The target is a rubrerythrin diiron-binding domain-containing protein from Candidatus Wirthbacteria, possibly shown here as a single domain. The site is a largely helical surface with a neighbouring loop, where aromatic and aliphatic side chains lie among many glutamates and a few basic residues.

Target sequence: MTDALHTAIENAIDAEIRIRDFYLSAVGKVESDLSRDVLKFLAAQEMRHIADIQDFHKSIDGALIQFNLDERIAVVTRDKAREFFGQHRKDFEATVDASPHDVEIYRLALAMEKNGYTFYHTQAQAAVDERARRLFSFLEAEEIEHYELIENISAFFLDPVGWNTKEEKWFFEG

The binder is a nanobody, numbered sequentially along its chain, and starts as: DVQLVESGGGLVQPGGSLRLSCAASESDFFLARAAWYRQGPGEQRELVAVIIFERKVRYADSVKGRFTISRDNAKNMVYLLMSNLRPEDTAVYYCNRNRGGPWGQGTQVTVSS

Predicted starting complex, target first:
Amino acid sequence: MTDALHTAIENAIDAEIRIRDFYLSAVGKVESDLSRDVLKFLAAQEMRHIADIQDFHKSIDGALIQFNLDERIAVVTRDKAREFFGQHRKDFEATVDASPHDVEIYRLALAMEKNGYTFYHTQAQAAVDERARRLFSFLEAEEIEHYELIENISAFFLDPVGWNTKEEKWFFEG
Amino acid sequence: DVQLVESGGGLVQPGGSLRLSCAASESDFFLARAAWYRQGPGEQRELVAVIIFERKVRYADSVKGRFTISRDNAKNMVYLLMSNLRPEDTAVYYCNRNRGGPWGQGTQVTVSS
Repeated sequence: MTDALHTAIENAIDAEIRIRDFYLSAVGKVESDLSRDVLKFLAAQEMRHIADIQDFHKSIDGALIQFNLDERIAVVTRDKAREFFGQHRKDFEATVDASPHDVEIYRLALAMEKNGYTFYHTQAQAAVDERARRLFSFLEAEEIEHYELIENISAFFLDPVGWNTKEEKWFFEG
Repeated sequence: DVQLVESGGGLVQPGGSLRLSCAASESDFFLARAAWYRQGPGEQRELVAVIIFERKVRYADSVKGRFTISRDNAKNMVYLLMSNLRPEDTAVYYCNRNRGGPWGQGTQVTVSS
């Protein structure tokens, strides 16, 4: 593999680790129990991405012969999010008070996800290796899903009552 | 201090069409997210359509199949094409990237027979 691809993979892993660590550290900083569960959910998605990128890296070096890219990119955040929010539906519906402190945490998260989108978009456009391009395009799409999810959650904590009574619950629409 | 200018509203009969436009004074205001909201008489401002990173588009159920959001990245412009308009679409329409930013004056859309 080219030095450029190895560098892109290493940078991707580093970026995903930084985002995961941001979510995990933010668990101790938010005031809502629901925000803690959301942040742990987001960290888990980043952990899955780290493993996928690490395993892809091993596969191109011949160290992991049973890697299946099609199976990895079939596991998407939107499906996991639908399951997560279905399990927490009562908690979302019972919440009536805004949590503006937590909203500021989600604003920082949005900035990190925007940077992740830009990185993967650039890597997908530059990739010569077809499997690398497919992986980076998948991760680009995942960053879009993370951004939309966090934007929706931020709207919830700004105005839970409005969120529950309006079409703002778009991530439940599957 | 971003300035948002909505235009293209007016009076139209049911079944008619309108195209709304939105300009922002900052060149990258809509880079990650652009959205249209509306506020009907006596109602709160509600999300109608959103476009994220030029790739993902979502609509409120009440407007799916009738409204189309789009943007022109070079001009930092956002559009809402509204077709098959109904009286319940009557509202002041606003553009923004999210609910927390400054708001323009909006553009009035009135659908009446």

Every structure and every effect on binding described here is a computed prediction, not a measurement. Each mutant is compared with the parent sequence, meaning the best design up to that point.

## Mutant 1: positions 32, 33 and 52

If the binder is edited by Ala32Met, Arg33Pro and Ile52Leu, it is predicted to bind much less strongly. In the parent sequence, Ala32 rests against the target's Lys114 and Tyr147, Arg33 against Glu151, and Ile52 against Glu148. The mutant has no reliable pose. Proline removes a positive charge and restricts the CDR1 backbone, a plausible cause, but no edit is isolated.

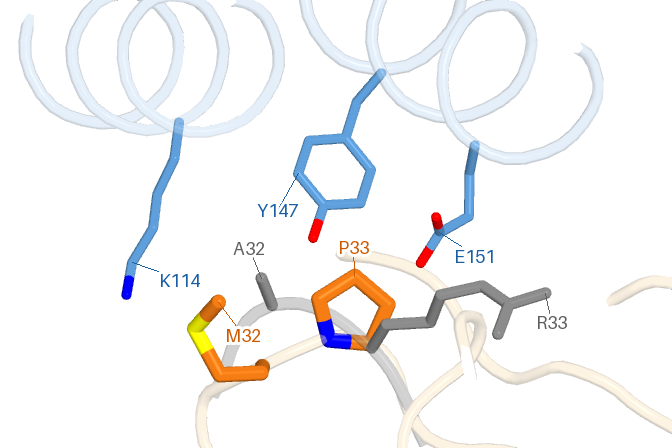
Ala32Met and Arg33Pro on the earlier pose, with old side chains gray, new ones orange, and target Lys114, Tyr147 and Glu151 blue. Throughout, dashed lines are the polar contacts of just the one model drawn; the text follows the consensus of the predictions, so the two can differ.

## Mutant 2: positions 55 and 58

Relative to the parent sequence, Arg55His with Arg58Phe weakens the predicted association. Arg55 had formed a salt bridge with target Glu140, while Arg58 paired with Glu148 and hydrogen-bonded to the backbone of Trp170. The mutant cannot be placed with confidence. Removing both arginines from an acidic surface may explain the loss.

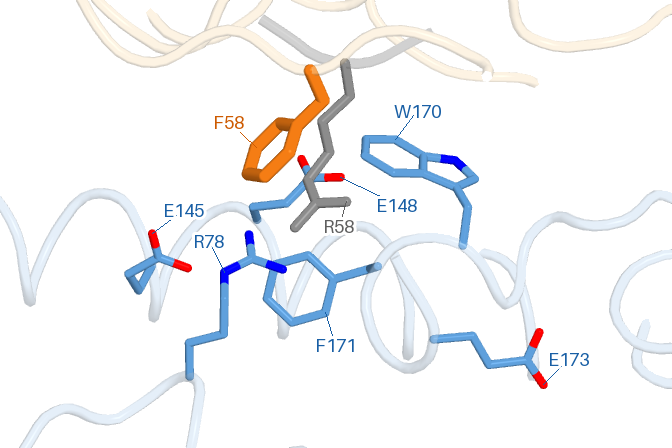
Arg58Phe near target Arg78, Glu148 and Trp170.

## Mutant 3: positions 53, 56 and 97

Grafting Phe53His, Lys56Arg and Arg97Glu onto the parent sequence improves its modelled grip, and all three are carried forward. The pose shifts. Arg97 only grazed target Glu151, whereas Glu97 forms a salt bridge with Lys114 and a hydrogen bond with Tyr147. His53 keeps only Ile144 of the phenylalanine's partners, and Arg56 keeps the bridge to Glu145 but not to Glu148. The new charge pair with Lys114 is an appealing explanation, though the credit is shared.

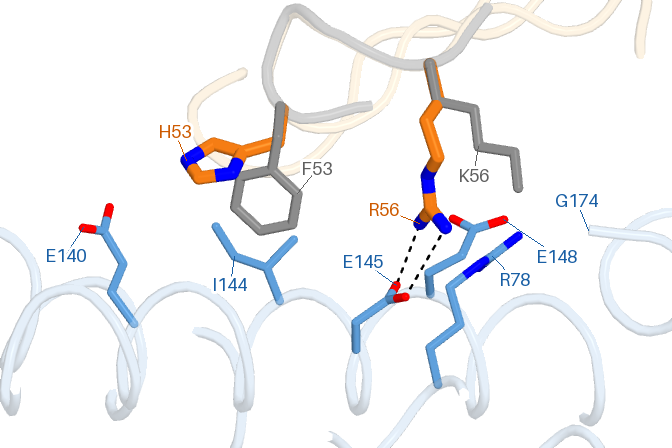
Lys56Arg and Phe53His, with the old binder laid onto the new pose, near target Arg78, Ile144, Glu145 and Glu148.

## Mutant 4: positions 29, 53 and 98

With Phe29Ser, His53Lys and Asn98Asp, the binder is expected to bind less strongly. Ser29 gives up a marginal contact with target Lys114, and Lys53 gains a bridge to Glu140. Asp98 keeps the asparagine's hydrogen bond to Tyr147 but brings a negative charge beside Glu151. That repulsion may outweigh the new bridge, as may the binder's Leu31 leaving target Tyr117 and His121.

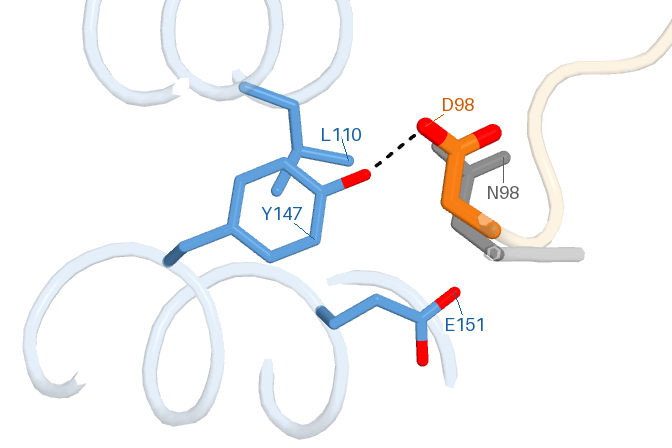
Asn98Asp beside target Leu110, Tyr147 and Glu151.

## Mutant 5: positions 59 and 97

Tyr59His with Glu97Trp weakens the computed association. Tyr59 only brushed target Glu167, but Glu97 held both Lys114 and Tyr147. Neither replacement makes a lasting contact, and the pose moves. Losing the carboxylate is the likelier cause, even though the binder's Asp28 now pairs with Lys114.

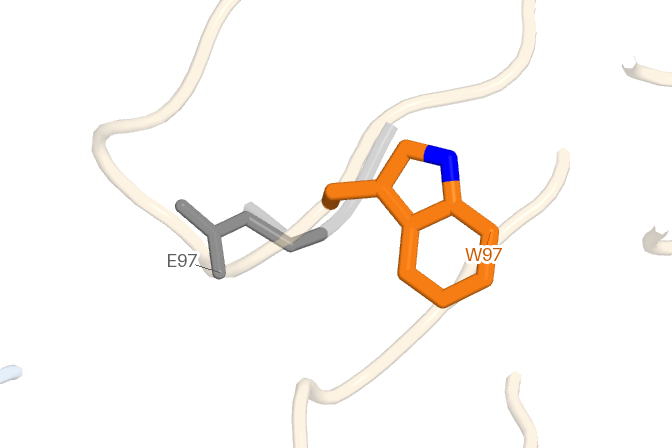
Glu97Trp, with the old binder laid onto the new pose and no target residue close enough to draw.

## Mutant 6: position 32

Grafting Ala32Met alone onto the parent sequence tightens its predicted grip, and the edit is kept. Alanine touched target Tyr117 and Ile144; methionine also reaches Lys114 and Tyr147. Its flexible, nonpolar chain seems to fill the space between them. Nearby, the binder's Asp28 and Leu31 engage Lys114, and His53 hydrogen-bonds to Tyr117. The same edit was in mutant 1, so a losing combination can hide a useful change.

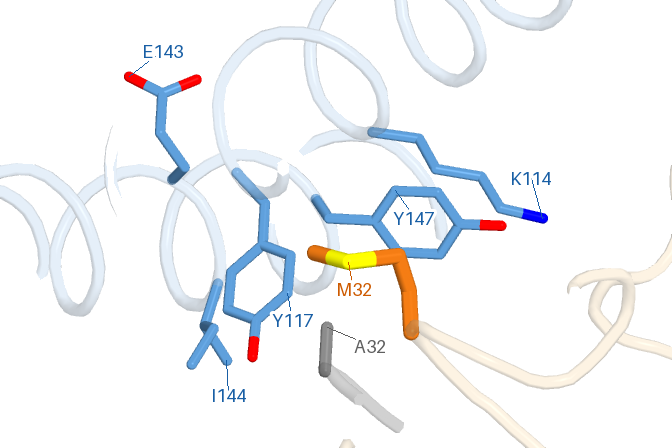
Ala32Met among target Lys114, Tyr117, Ile144 and Tyr147.

## Mutant 7: position 28

If the binder is edited by Asp28Trp, it is predicted to bind far less strongly. The backbone hydrogen bond between Asp28 and target Lys114 disappears, the tryptophan hardly reaches that lysine, and the binder's Leu31 loses it too. A bulky ring may disturb this part of CDR1, while also removing a charge that suits the lysine.

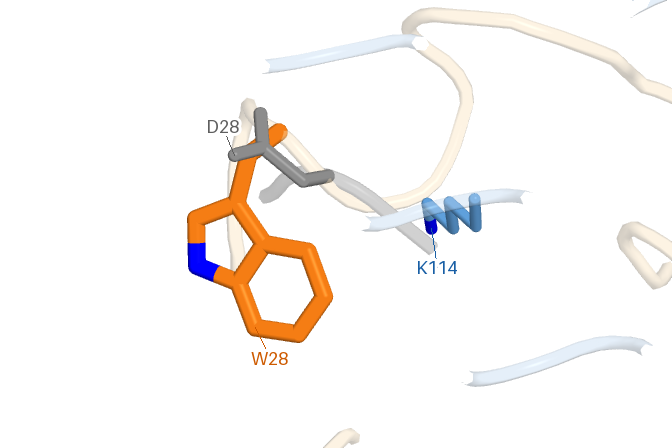
Asp28Trp next to target Lys114.

## Mutant 8: position 33

Relative to the parent sequence, Arg33Lys greatly weakens the modelled association. Lysine still bridges to target Glu148 and Glu151, but loses the arginine's contact with Tyr147. The pose shifts, and the binder's Asp28, Leu31 and Met32 all let go of Lys114. Charge alone is evidently not enough: arginine's broad, flat guanidinium group may help seat the loop.

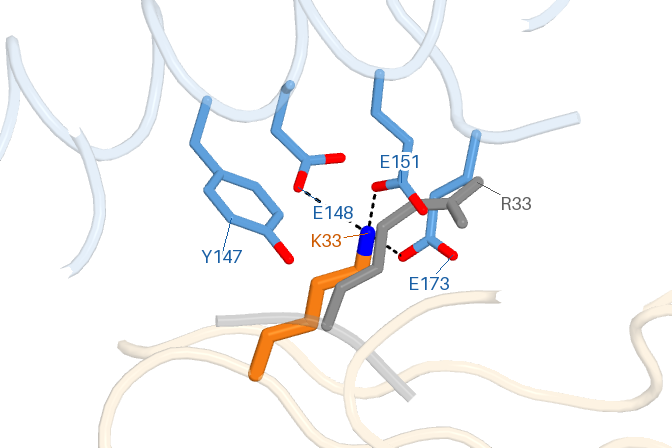
Arg33Lys near target Tyr147, Glu148 and Glu151.

## Mutant 9: position 99

Introducing Arg99Asp sharply loosens the predicted grip. In CDR3, Arg99 lay along target Ala155 and Leu158 and formed a salt bridge with Glu167. Aspartate trades all of this for a bridge to Arg107, which apparently cannot replace a long side chain reaching the acidic loop.

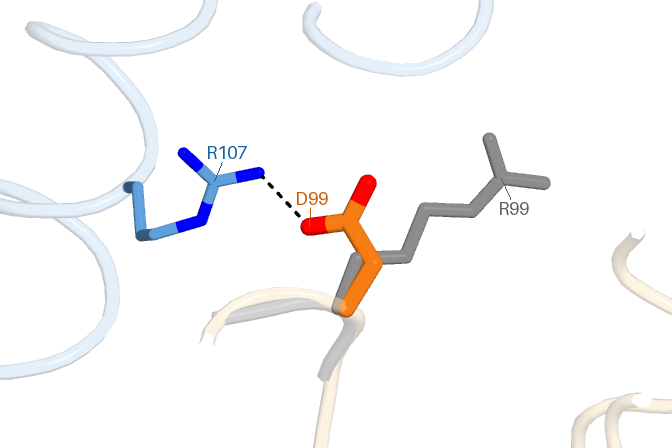
Arg99Asp near target Arg107, with the old binder laid onto the new pose.

## Mutant 10: position 99

With Arg99Tyr, the binder is expected to bind much less strongly. Tyrosine keeps target Leu158 but loses Ala155 and the bridge to Glu167, and the neighbouring Asn98 loses its hold on Tyr147 and Glu151. Together with the aspartate result, this suggests that the position needs positive charge as well as reach.

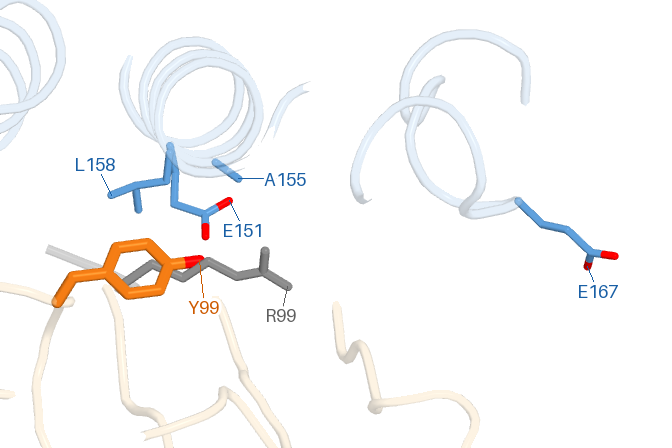
Arg99Tyr near target Glu151, Ala155, Leu158 and Glu167.

## Mutant 11: position 32

Relative to the parent sequence, Met32Phe leaves the predicted association about the same, so methionine stays. The ring retains target Lys114, Tyr117 and Tyr147 but not Ile144. In a shifted pose, the binder's Asp28 and Leu31 lose contacts while its framework gains others, including Glu43 with target Lys166. The position seems to accept more than one large nonpolar side chain.

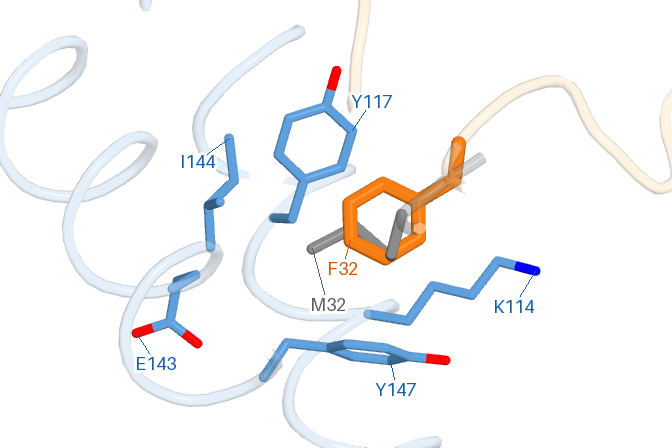
Met32Phe among target Lys114, Tyr117, Ile144 and Tyr147.

## Mutant 12: positions 34 and 100

Grafting Ala34Ser and Gly100Phe onto the parent sequence improves its computed grip, and both are carried forward. Gly100 scarcely met target Arg107, whereas Phe100 settles against Val103, Arg107, Leu110 and Ser154. The binder's Tyr37 and Arg99 also gain polar bonds to Glu151. Covering this partly hydrophobic patch probably drives the gain. Position 34 makes no steady contact before or after, though an indirect contribution remains possible.

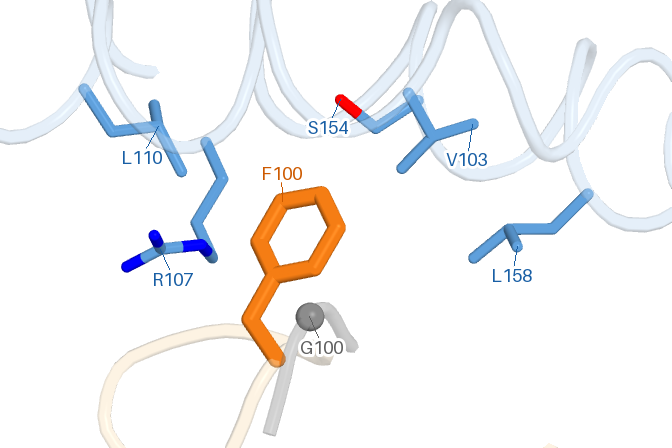
Gly100Phe against target Val103, Arg107, Leu110 and Ser154.

## Mutant 13: positions 29, 33 and 58

If the binder is edited by Phe29Val, Arg33Lys and Arg58Tyr, it is predicted to bind less strongly. Position 29 stays marginal, and Tyr58 keeps target Trp170 while removing a like charge near Arg78. Lys33 holds Tyr147 and Glu151 but loses Glu148. Since Arg33Lys was costly alone, it is the leading suspect.

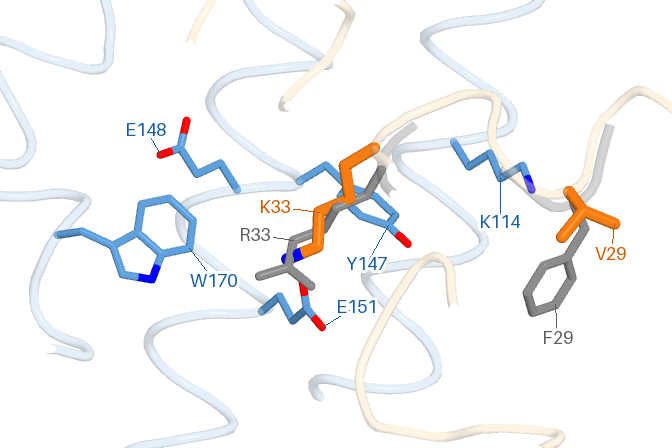
Arg33Lys and Phe29Val near target Lys114, Tyr147, Glu148 and Glu151.

## Mutant 14: positions 57 and 101

Val57Leu with Gly101Glu makes little difference to the modelled association, and neither is kept. Neither position has a steady contact with the target before or after, which fits the result. Elsewhere, the salt bridge to target Glu148 passes from the binder's Arg33 to Arg56.

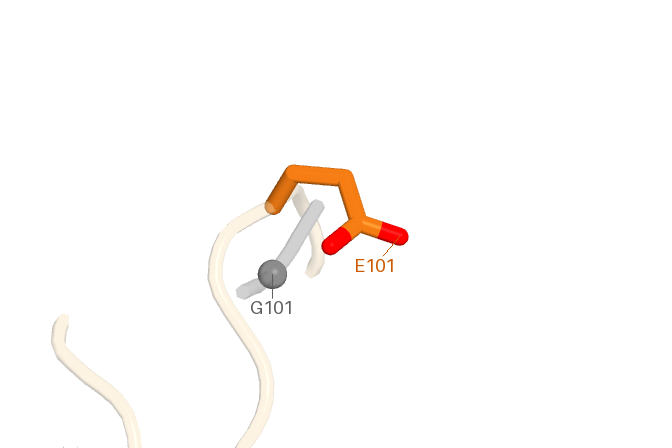
Gly101Glu, with no target residue close enough to draw.

## Mutant 15: position 53

Grafting His53Asp onto the parent sequence leaves its predicted grip essentially unchanged, and histidine stays. Aspartate preserves the hydrogen bond to target Tyr117, but gives up close packing with Tyr117 and Ile144 and sits near the like-charged Glu140. The binder's Ile52 picks up Ile144, which may compensate.

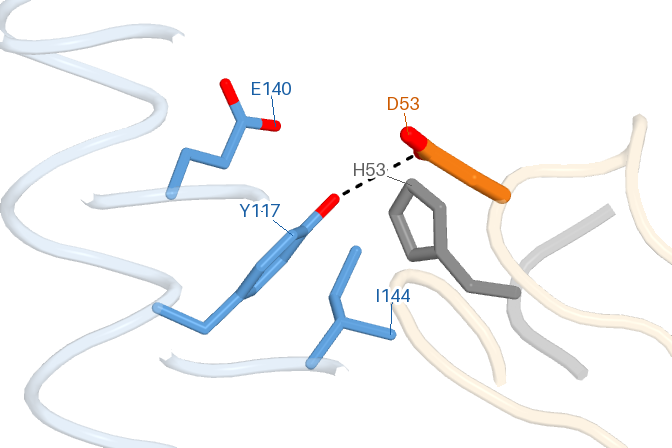
His53Asp near target Tyr117, Glu140 and Ile144.

## Mutant 16: positions 32 and 98

With Met32Ser and Asn98Ile, the binder is expected to bind far less strongly. Serine only skims target Lys114 and Tyr117, vacating the space methionine filled, and the binder's His53 loses its hydrogen bond to Tyr117. Ile98 stays against Leu110 but cannot make the asparagine's hydrogen bond to Tyr147. Both edits could contribute.

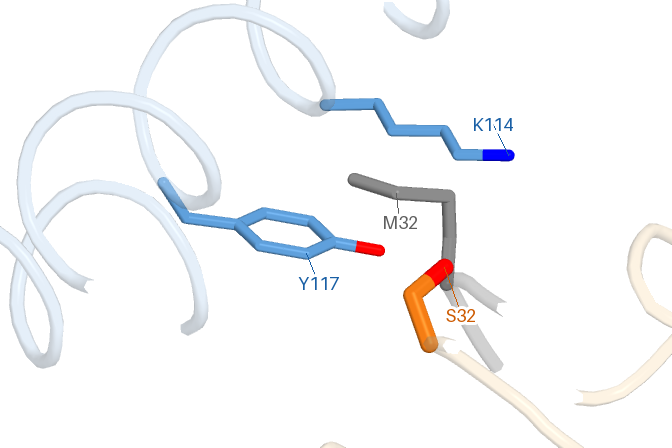
Met32Ser near target Lys114 and Tyr117, with the old binder laid onto the new pose.

## Mutant 17: positions 31, 56 and 98

Relative to the parent sequence, Leu31Phe, Arg56Phe and Asn98Ile together weaken the predicted association. Phe31 keeps target Tyr117 and swaps Lys114 for His121. Phe56 forfeits the salt bridge to Glu145 and makes only glancing contacts, while Ile98 again lacks the hydrogen bond to Tyr147. The added nonpolar bulk seems not to repay the lost polar bonds.

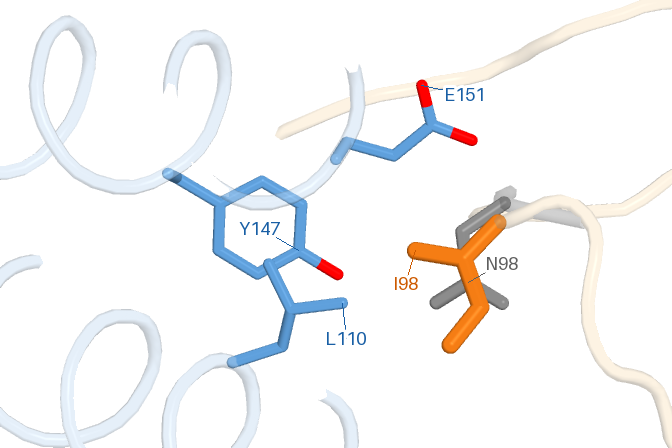
Asn98Ile beside target Leu110, Tyr147 and Glu151.

## What this target favors

The best design is mutant 12, which carries Ala32Met, Ala34Ser, Phe53His, Lys56Arg, Arg97Glu and Gly100Phe. It is predicted to bind far better than the start, with a confidently modelled interface.

Final sequence: DVQLVESGGGLVQPGGSLRLSCAASESDFFLMRSAWYRQGPGEQRELVAVIIHERRVRYADSVKGRFTISRDNAKNMVYLLMSNLRPEDTAVYYCNENRFGPWGQGTQVTVSS

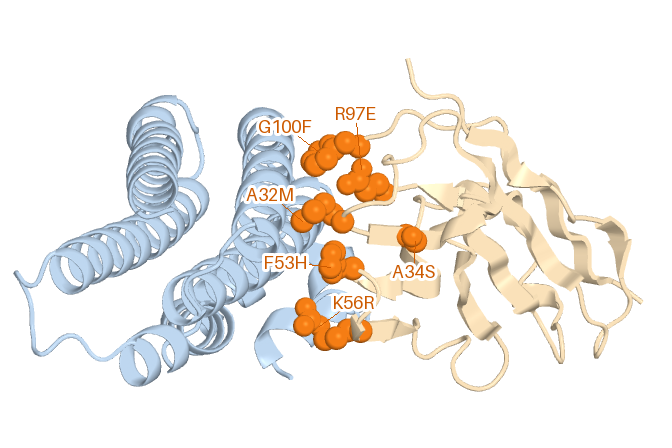
The final complex, with the target pale blue, the binder pale orange, and side chains that differ from the start as orange spheres.

The predictions favor large nonpolar side chains at two places on the binder. Position 32 takes methionine, or about equally phenylalanine, against the target's Lys114, Tyr117 and Tyr147. Phenylalanine at 100 covers target Val103, Arg107, Leu110 and Ser154, although it was only tried alongside Ala34Ser.

They also favor specific charged residues. The clearest are the binder's Arg33, which meets target Glu148, Glu151 and Tyr147, and Arg99, which runs along the helix from Glu151 to Leu158 and reaches Glu168 in the final model. Evidence from combined edits supports Glu97 opposite target Lys114, Asn98 hydrogen-bonding to Tyr147, and a basic residue at 56 facing Glu145. The binder's Ile52 and Arg58 rest against target Trp170. Position 53 accepts histidine or aspartate, both bonding to Tyr117, and the edits tried at 57 and 101 are tolerated together.

The predictions argue against tryptophan at 28, lysine at 33, and aspartate or tyrosine at 99. Less directly, they discourage a small polar residue at 32 and exchanging the polar partners at 56, 97 and 98 for hydrophobic ones. A new salt bridge does not guarantee a better design, so each edit is best judged by what happens to the surrounding contacts as well as its own.